# Mutating an antibody Fv against a putative quinol monooxygenase

A surface that mixes charged side chains with small nonpolar ones poses a chemical problem: a binder must cover the nonpolar parts without stranding polar groups away from water. The site here, on a putative quinol monooxygenase from Phenylobacterium sp., was such a surface, formed mostly by helices and loops.

Target sequence: MAVIGLAVLLPSAEGRDAVMKALRDAVPKFHAEAGCELYALHESGDEIVIIEKFTDTASLDLHASGEALKAMRRAMKGLVEVKRSEVLNPLPIGGDAGVL

Starting antibody Fv: VH: DVQLQESGPSLVKPSQTLSLTCSVTGDPEKVTAWSWIRKFPGNRLEYMGYVSEYSSALYNPSLKSRISITRDTSKNQYYLDLNSVTTEDTATYYCANLHLDYWGQGTLVTVSA VL: DIVLTQSPATLSVTPGNSVSLSCRASQSVSKHLHWYQQKSHESPRLLIKFASQLESGIPSRFSGSGSGTDFTLSINSVETEDFGMYFCQQFNRFPFTFGGGTKLEIK

Computed backbone of the complex, before any changes:
Amino acid sequence: MAVIGLAVLLPSAEGRDAVMKALRDAVPKFHAEAGCELYALHESGDEIVIIEKFTDTASLDLHASGEALKAMRRAMKGLVEVKRSEVLNPLPIGGDAGVL
Amino acid sequence: DVQLQESGPSLVKPSQTLSLTCSVTGDPEKVTAWSWIRKFPGNRLEYMGYVSEYSSALYNPSLKSRISITRDTSKNQYYLDLNSVTTEDTATYYCANLHLDYWGQGTLVTVSA
Amino acid sequence: DIVLTQSPATLSVTPGNSVSLSCRASQSVSKHLHWYQQKSHESPRLLIKFASQLESGIPSRFSGSGSGTDFTLSINSVETEDFGMYFCQQFNRFPFTFGGGTKLEIK
Repeated sequence: MAVIGLAVLLPSAEGRDAVMKALRDAVPKFHAEAGCELYALHESGDEIVIIEKFTDTASLDLHASGEALKAMRRAMKGLVEVKRSEVLNPLPIGGDAGVL
Repeated sequence: DVQLQESGPSLVKPSQTLSLTCSVTGDPEKVTAWSWIRKFPGNRLEYMGYVSEYSSALYNPSLKSRISITRDTSKNQYYLDLNSVTTEDTATYYCANLHLDYWGQGTLVTVSA
Repeated sequence: DIVLTQSPATLSVTPGNSVSLSCRASQSVSKHLHWYQQKSHESPRLLIKFASQLESGIPSRFSGSGSGTDFTLSINSVETEDFGMYFCQQFNRFPFTFGGGTKLEIK
């Protein structure tokens, strides 16, 4: 069963460029991880919104415990506030258009 | 820089529960998800399951409700319980991280009457 | 479950010669396949990750190739310390699975 993640990050004004660099360096590595079906960055005001999709729980756990994510977190330390970080339960309605 | 060491009984009787401990030393903060793997006589490897800091444990369906993997992060210890063992559970048991790049030395467990 | 079939089961080689070991998956695993070496009385040692990436500290005579269902581990100029078991392992889909292994032995 696919696992959907939502993360909302707020970089500090001084740290925004470093946070964006850390994301540009890490996201292609996330895309290569087993079971990563989507890892997509968005902006909303000053916030960075990330929508993630993994094939299953094991794929999410591989990502969560992986070196690419650890390296990204080290690069962002002290520069970003995590506003939300959640695993979402899909409520599929309307066939293909209702699922990520 | 991470070291894993299995400990527990080397002999277990059929129908009992096999219980093993994995102790993590060195830099335990680098490992946040821990696996158990076993190698049967004849060199066949089976991934048994893992536990992580982020989610519930996940088990190989071949072991169903017989397996439990738990953790005590205050002790940097991770546990395997395998219920209702038979002679077919005789194997060398390894703990490892989820990514399988750090492995313990393995411990042979024989299931015999 | 994804089945990994390794061939040959046993490979006899004179040190100094080169060998290739095969791993075939029952369905695509993309590049999500590792290679391990296991010598007698030792734990498995990671050699190649993501089908082709040499693990730090592993001699450059080891290399891996392939994607999808067909994978190869190559050892250029085998040395006496290379004898032992070799396993492929997929991590594309849970449960993770291992191949049956190839025993590399002295001819």

Residues are numbered sequentially along each chain, not by an antibody convention. Every reported effect rests on a computed assessment of a predicted interface, so neither structures nor outcomes were measured.

At the start, heavy-chain Y50, S52 and S55 hydrogen-bonded to target D61, while heavy-chain L98 and H99 met target L62. Light-chain H32 and F91 lay against the target's A32–A34 stretch. Each candidate was made from, and compared with, the best design so far, called the working design.

1. Heavy-chain T32D/S55T ranked higher and became the working design. T32 had only grazed target S65, whereas D32 rested against it and formed a salt bridge with target K70. T55 kept serine's hydrogen bond to target D61 and added packing against target T57 and D61. Either the charge pair or the extra methyl group could have helped.

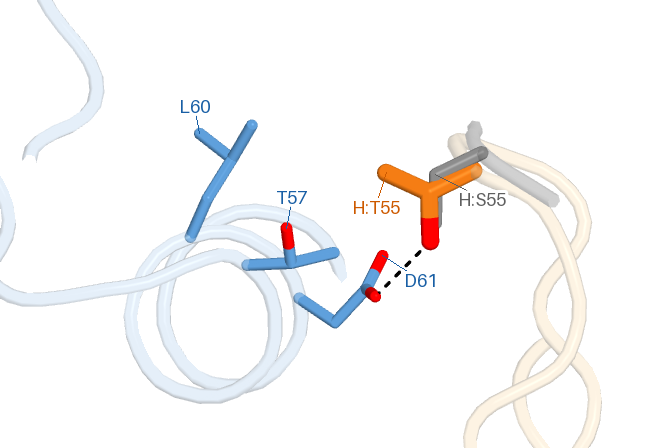
Heavy-chain S55T beside target T57, L60 and D61, with the old side chain gray, the new one orange and target residues blue. The close-ups each come from a single predicted structure, whose polar contacts are dashed; a bond that most other predictions lack is treated as absent in the text.

2. With heavy-chain Y54F and light-chain F91K, computed binding went down sharply. F54 touched target A64 and S65 just as tyrosine had. K91, however, traded phenylalanine's packing against target A34 for glancing contact with A34 and L62. A charge among these nonpolar groups was the likelier cost, although the two mutations were not separated.

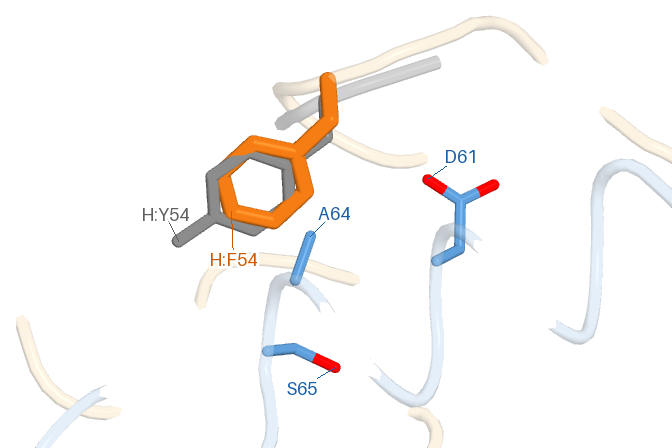
Heavy-chain Y54F with target D61, A64 and S65.

3. Heavy-chain D32K/S52K ranked far lower. The candidate could not be placed reliably on the target, so its contacts were unknown. D32 had paired with target K70, and S52 had hydrogen-bonded to target D61. Lysine at 32 would presumably repel K70, and lysine at 52, though opposite in charge to D61, may have been too long for serine's space.

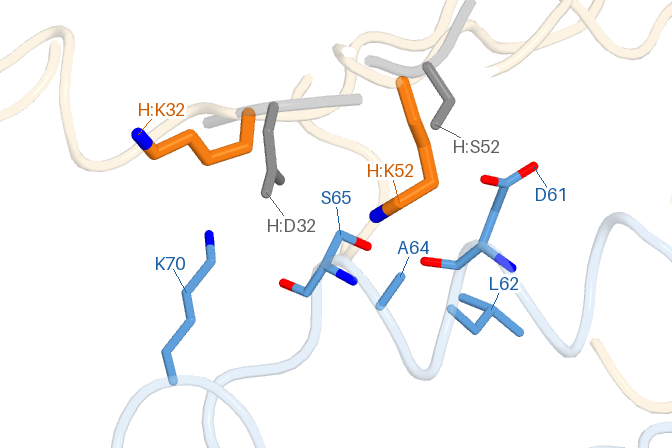
Heavy-chain S52K/D32K laid onto the earlier design's pose, with target D61, L62, A64, S65 and K70.

4. Predicted binding was weaker for heavy-chain T55G/H99G. Neither glycine held a steady contact, so the design lost T55's interactions with target T57 and D61, along with H99's packing and hydrogen bonds at target L62 and S65. Heavy-chain S52 also let go of D61, suggesting a wider loosening that a new contact between light-chain F91 and L62 did not offset.

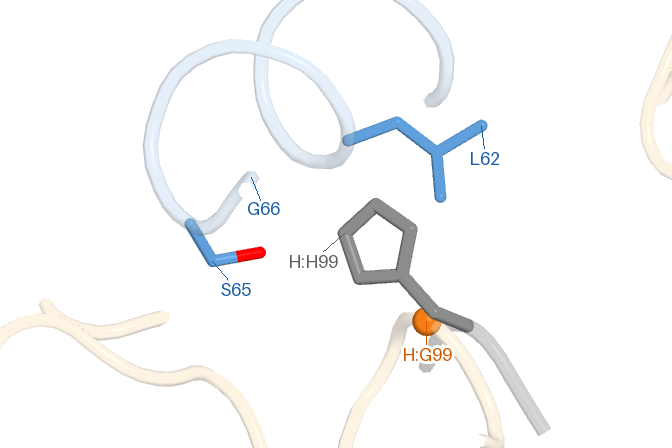
Heavy-chain H99G with target L62, S65 and G66.

5. Heavy-chain Y54R with light-chain F96N ranked worse. R54 formed a salt bridge with target D61 and still touched A64, though no longer S65. N96 gave up phenylalanine's packing against target A58 and L62, and heavy-chain H99 lost its hydrogen bond to S65. The new charge pair apparently could not repay these losses.

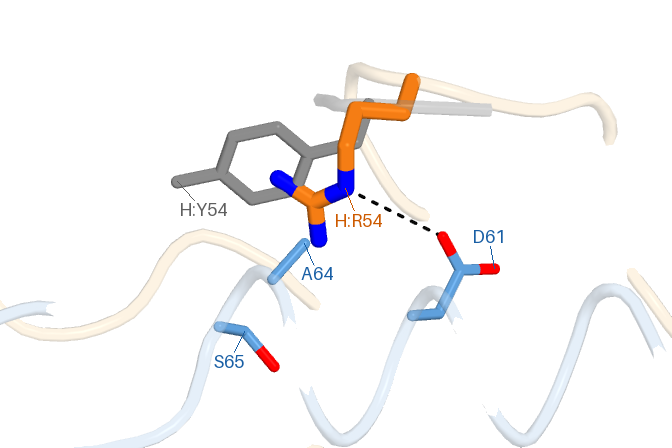
Heavy-chain Y54R with target D61, A64 and S65.

6. Heavy-chain T55S/D101E left computed binding about level and was not kept. S55 retained the hydrogen bond to target D61 without threonine's packing, and neither acid at 101 engaged the target. This suggested that the methyl group at 55 mattered little and, indirectly, that D32 had supplied more of the first candidate's gain.

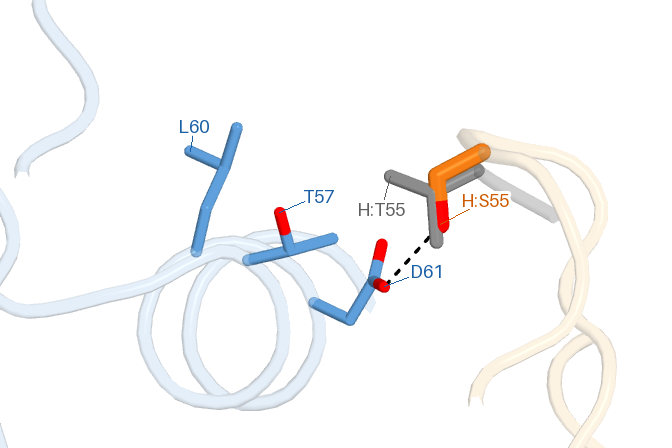
Heavy-chain T55S with target T57, L60 and D61.

7. Combining heavy-chain S52A with light-chain H32Y made predicted binding much weaker. No dependable pose emerged. Alanine lacked the hydroxyl that had bonded to target D61, while tyrosine replaced a histidine that had bonded to the backbone of target A32 and touched E33 and A34. Both ends of the interface changed, so the cause remained open.

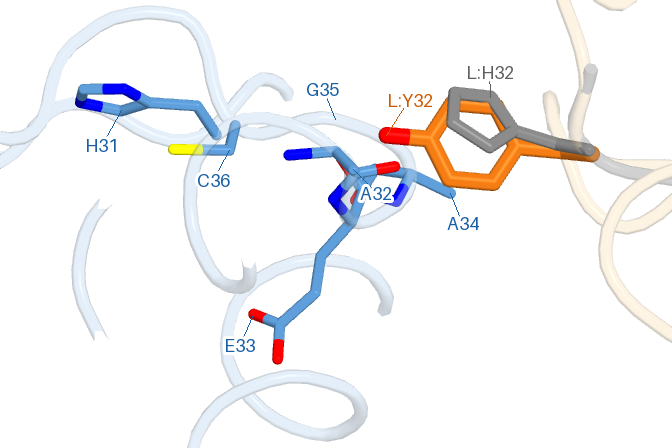
Light-chain H32Y laid onto the earlier design's pose, with target H31, A32, E33, A34, G35 and C36.

8. For heavy-chain V31W with light-chain H32F, computed binding went up, and this became the working design. W31 reached target R73, where valine had made no steady contact; a broad ring suits arginine's long, flat-ended side chain. F32 gave up histidine's hydrogen bond but lay across target A32, E33 and A34. Other contacts shifted too: heavy-chain E29 met target K70, Y54 moved from target S65 to L60, and H99 bonded to the S65 backbone, while K30 lost its backbone bond to K70. Neither mutation could be credited alone.

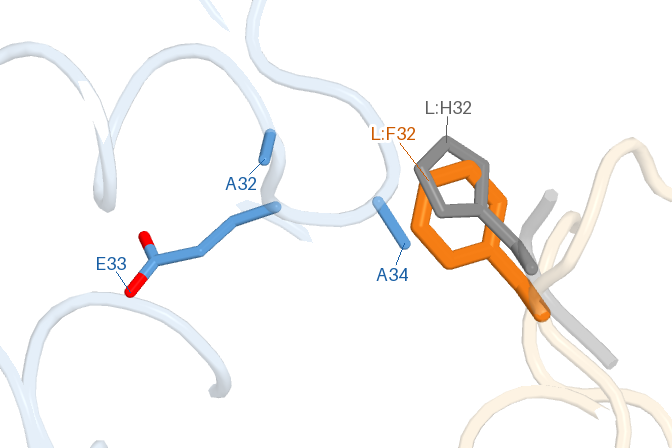
Light-chain H32F with target A32, E33 and A34.

9. Heavy-chain S52A/E53L ranked far worse. A52 still touched target D61 but could not hydrogen-bond to it, and heavy-chain Y54 slipped off target L60. Position 53 had no steady contact before or after. With a second steep drop involving S52A, the missing hydroxyl became the leading explanation, though leucine might have disturbed the loop.

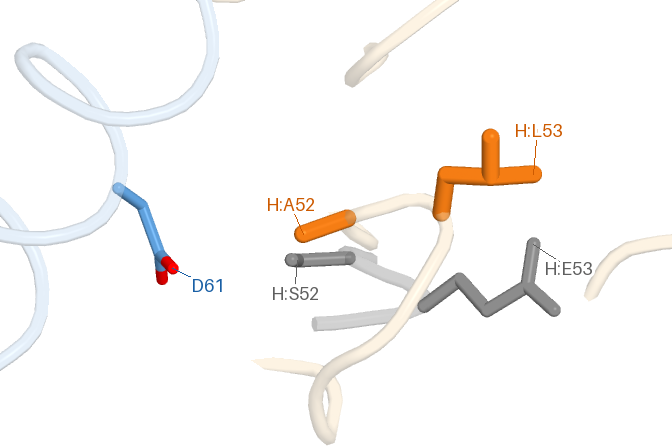
Heavy-chain S52A/E53L with target D61.

10. Computed binding went down steeply with heavy-chain Y50G and light-chain F32H. Glycine erased Y50's packing against target A58 and D61 and its hydrogen bond to D61. H32 regained its bond to the backbone of target A32 but packed only against A34. Because earlier working designs had carried this histidine, losing the tyrosine probably mattered more.

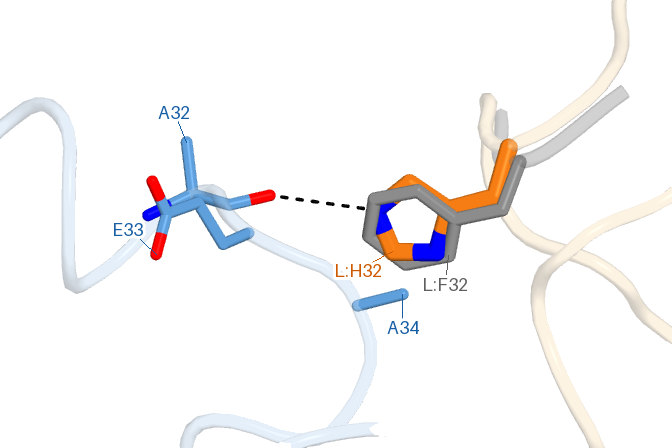
Light-chain F32H with target A32, E33 and A34.

11. Heavy-chain Y50F with light-chain F94H ranked much lower. The predicted arrangement was too uncertain to read contacts from. F50 preserved the ring but lacked the hydroxyl that had bonded to target D61, and H94 put a more polar ring where phenylalanine had met target A58. Either change could have unsettled the interface.

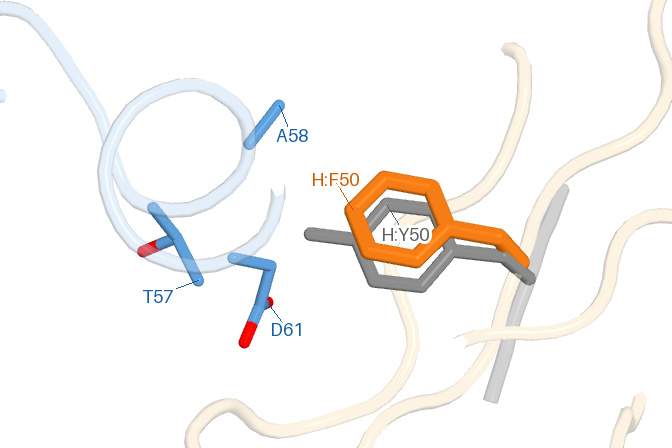
Heavy-chain Y50F laid onto the earlier design's pose, with target T57, A58 and D61.

12. Predicted binding weakened with heavy-chain D32N/T55I. N32 reduced the salt bridge with target K70 to a neutral hydrogen bond. I55 stayed against target T57 but lost threonine's contact with L60 and D61, including the hydrogen bond to D61. The result fitted a preference for charge at 32, a hydroxyl at 55, or both.

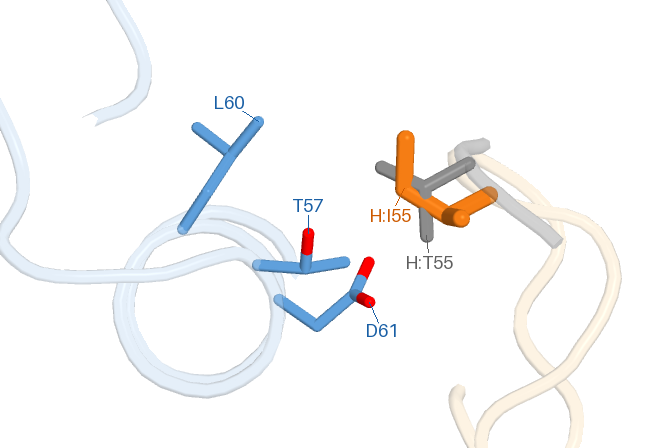
Heavy-chain T55I with target T57, L60 and D61.

13. Heavy-chain E29K/Y50W ranked far lower. It yielded no trustworthy placement on the target. E29 had lain against target K70, so lysine there may have brought like charges together. Tryptophan at 50 was bulkier than tyrosine and lacked its hydroxyl, plausibly spoiling the fit against target A58 and D61.

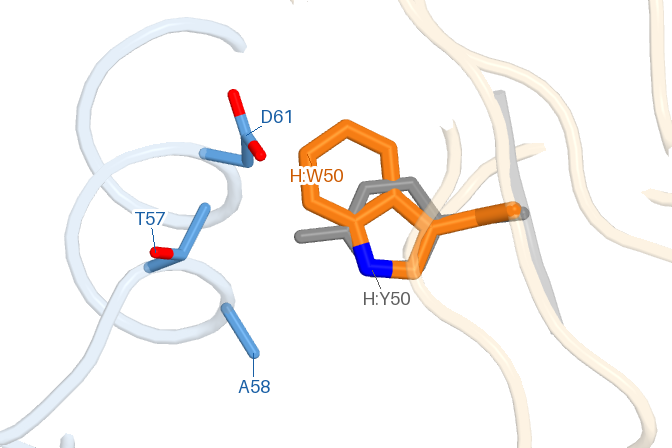
Heavy-chain Y50W laid onto the earlier design's pose, with target T57, A58 and D61.

14. Heavy-chain D32W with light-chain F32V/R93T gave much weaker predicted binding. W32 merely brushed target K70, with no salt bridge. V32 reached only target A34, where phenylalanine had also covered A32 and E33, and light-chain F91 shifted from A34 to target L62. Position 93 made no steady contact either way, pointing to the lost charge pair and reduced coverage as likelier causes.

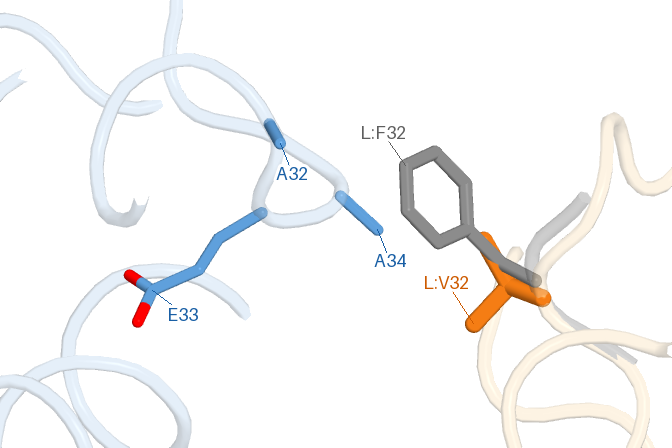
Light-chain F32V with target A32, E33 and A34.

15. Heavy-chain P28V/E29D with light-chain F94Y ranked better and became the working design. D29 formed a salt bridge with target K70, which the longer glutamate had only rested against. Y94 kept phenylalanine's contact with target A58, and heavy-chain W31 gained target A64. Position 28 remained out of steady contact, though removing proline could have relaxed the loop. The salt bridge was a plausible contributor but was not isolated.

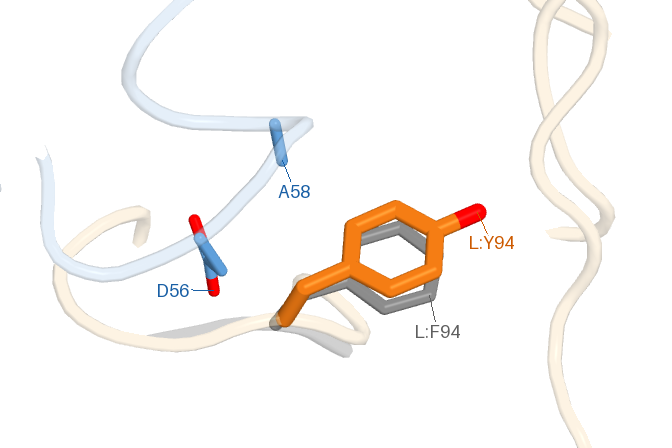
Light-chain F94Y with target D56 and A58.

16. Heavy-chain A57P with light-chain S30K ranked about the same and was set aside. Neither position steadily touched the target before or after. Heavy-chain D29 gained packing against target K70, while Y54 left target L60 and S52 lost its hydrogen bond to target D61. That loss carried no clear penalty, so this bond alone may not explain the drops seen with S52A.

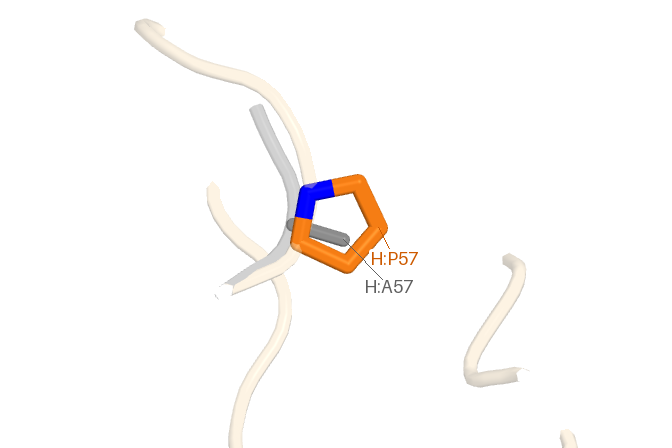
Heavy-chain A57P, with no target residue close enough to be drawn.

17. With heavy-chain Y54I and light-chain F32I, computed binding went down. I54 only skimmed target D61 and A64, whereas tyrosine had settled against L60 and A64. I32, like valine earlier, reached only target A34, and light-chain F91 again moved from A34 to target L62. Branched aliphatic side chains seemed to cover these surfaces less well than rings.

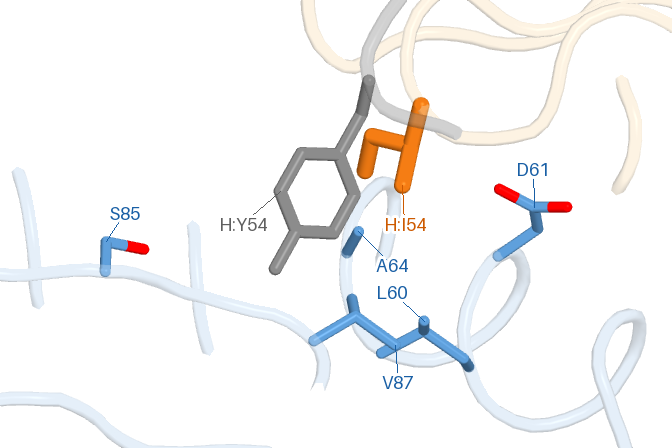
Heavy-chain Y54I with target L60, D61, A64, S85 and V87.

Candidate 15 was the best design overall, carrying heavy-chain P28V/E29D/V31W/T32D/S55T and light-chain H32F/F94Y. It ranked far higher than the start, and its interface was predicted with confidence.

Final antibody Fv: VH: DVQLQESGPSLVKPSQTLSLTCSVTGDVDKWDAWSWIRKFPGNRLEYMGYVSEYTSALYNPSLKSRISITRDTSKNQYYLDLNSVTTEDTATYYCANLHLDYWGQGTLVTVSA VL: DIVLTQSPATLSVTPGNSVSLSCRASQSVSKFLHWYQQKSHESPRLLIKFASQLESGIPSRFSGSGSGTDFTLSINSVETEDFGMYFCQQFNRYPFTFGGGTKLEIK

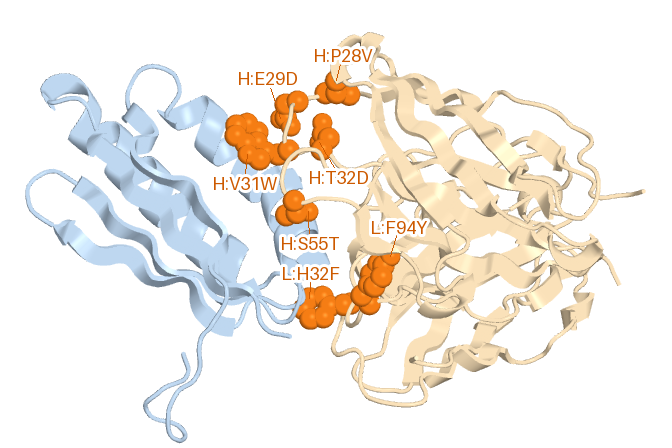
The whole final complex, with the target pale blue, the binder pale orange and side chains that differ from the start as orange spheres.

The predictions favored hydroxyl groups around target D61: tyrosine at heavy-chain 50, serine at 52, and threonine or serine at 55. They also favored aspartates at heavy-chain 29 and 32, facing target K70. Rings suited the surrounding surface, with heavy-chain W31 against target A64 and R73, heavy-chain Y54 against target L60 and A64, and light-chain F32 across target A32–A34. Light-chain F91, Y94 and F96 covered target A34, A58 and L62, while heavy-chain H99 bonded to target L62 and S65. Heavy-chain L58 and L98 also lined the interface but were never varied.

Because mutations always came in groups, these preferences remain inferences. The predictions argued against removing the hydroxyls around target D61, placing lysine near target K70 or at heavy-chain 52, stripping heavy-chain H99 to glycine, and replacing the interface rings with small, branched or charged side chains.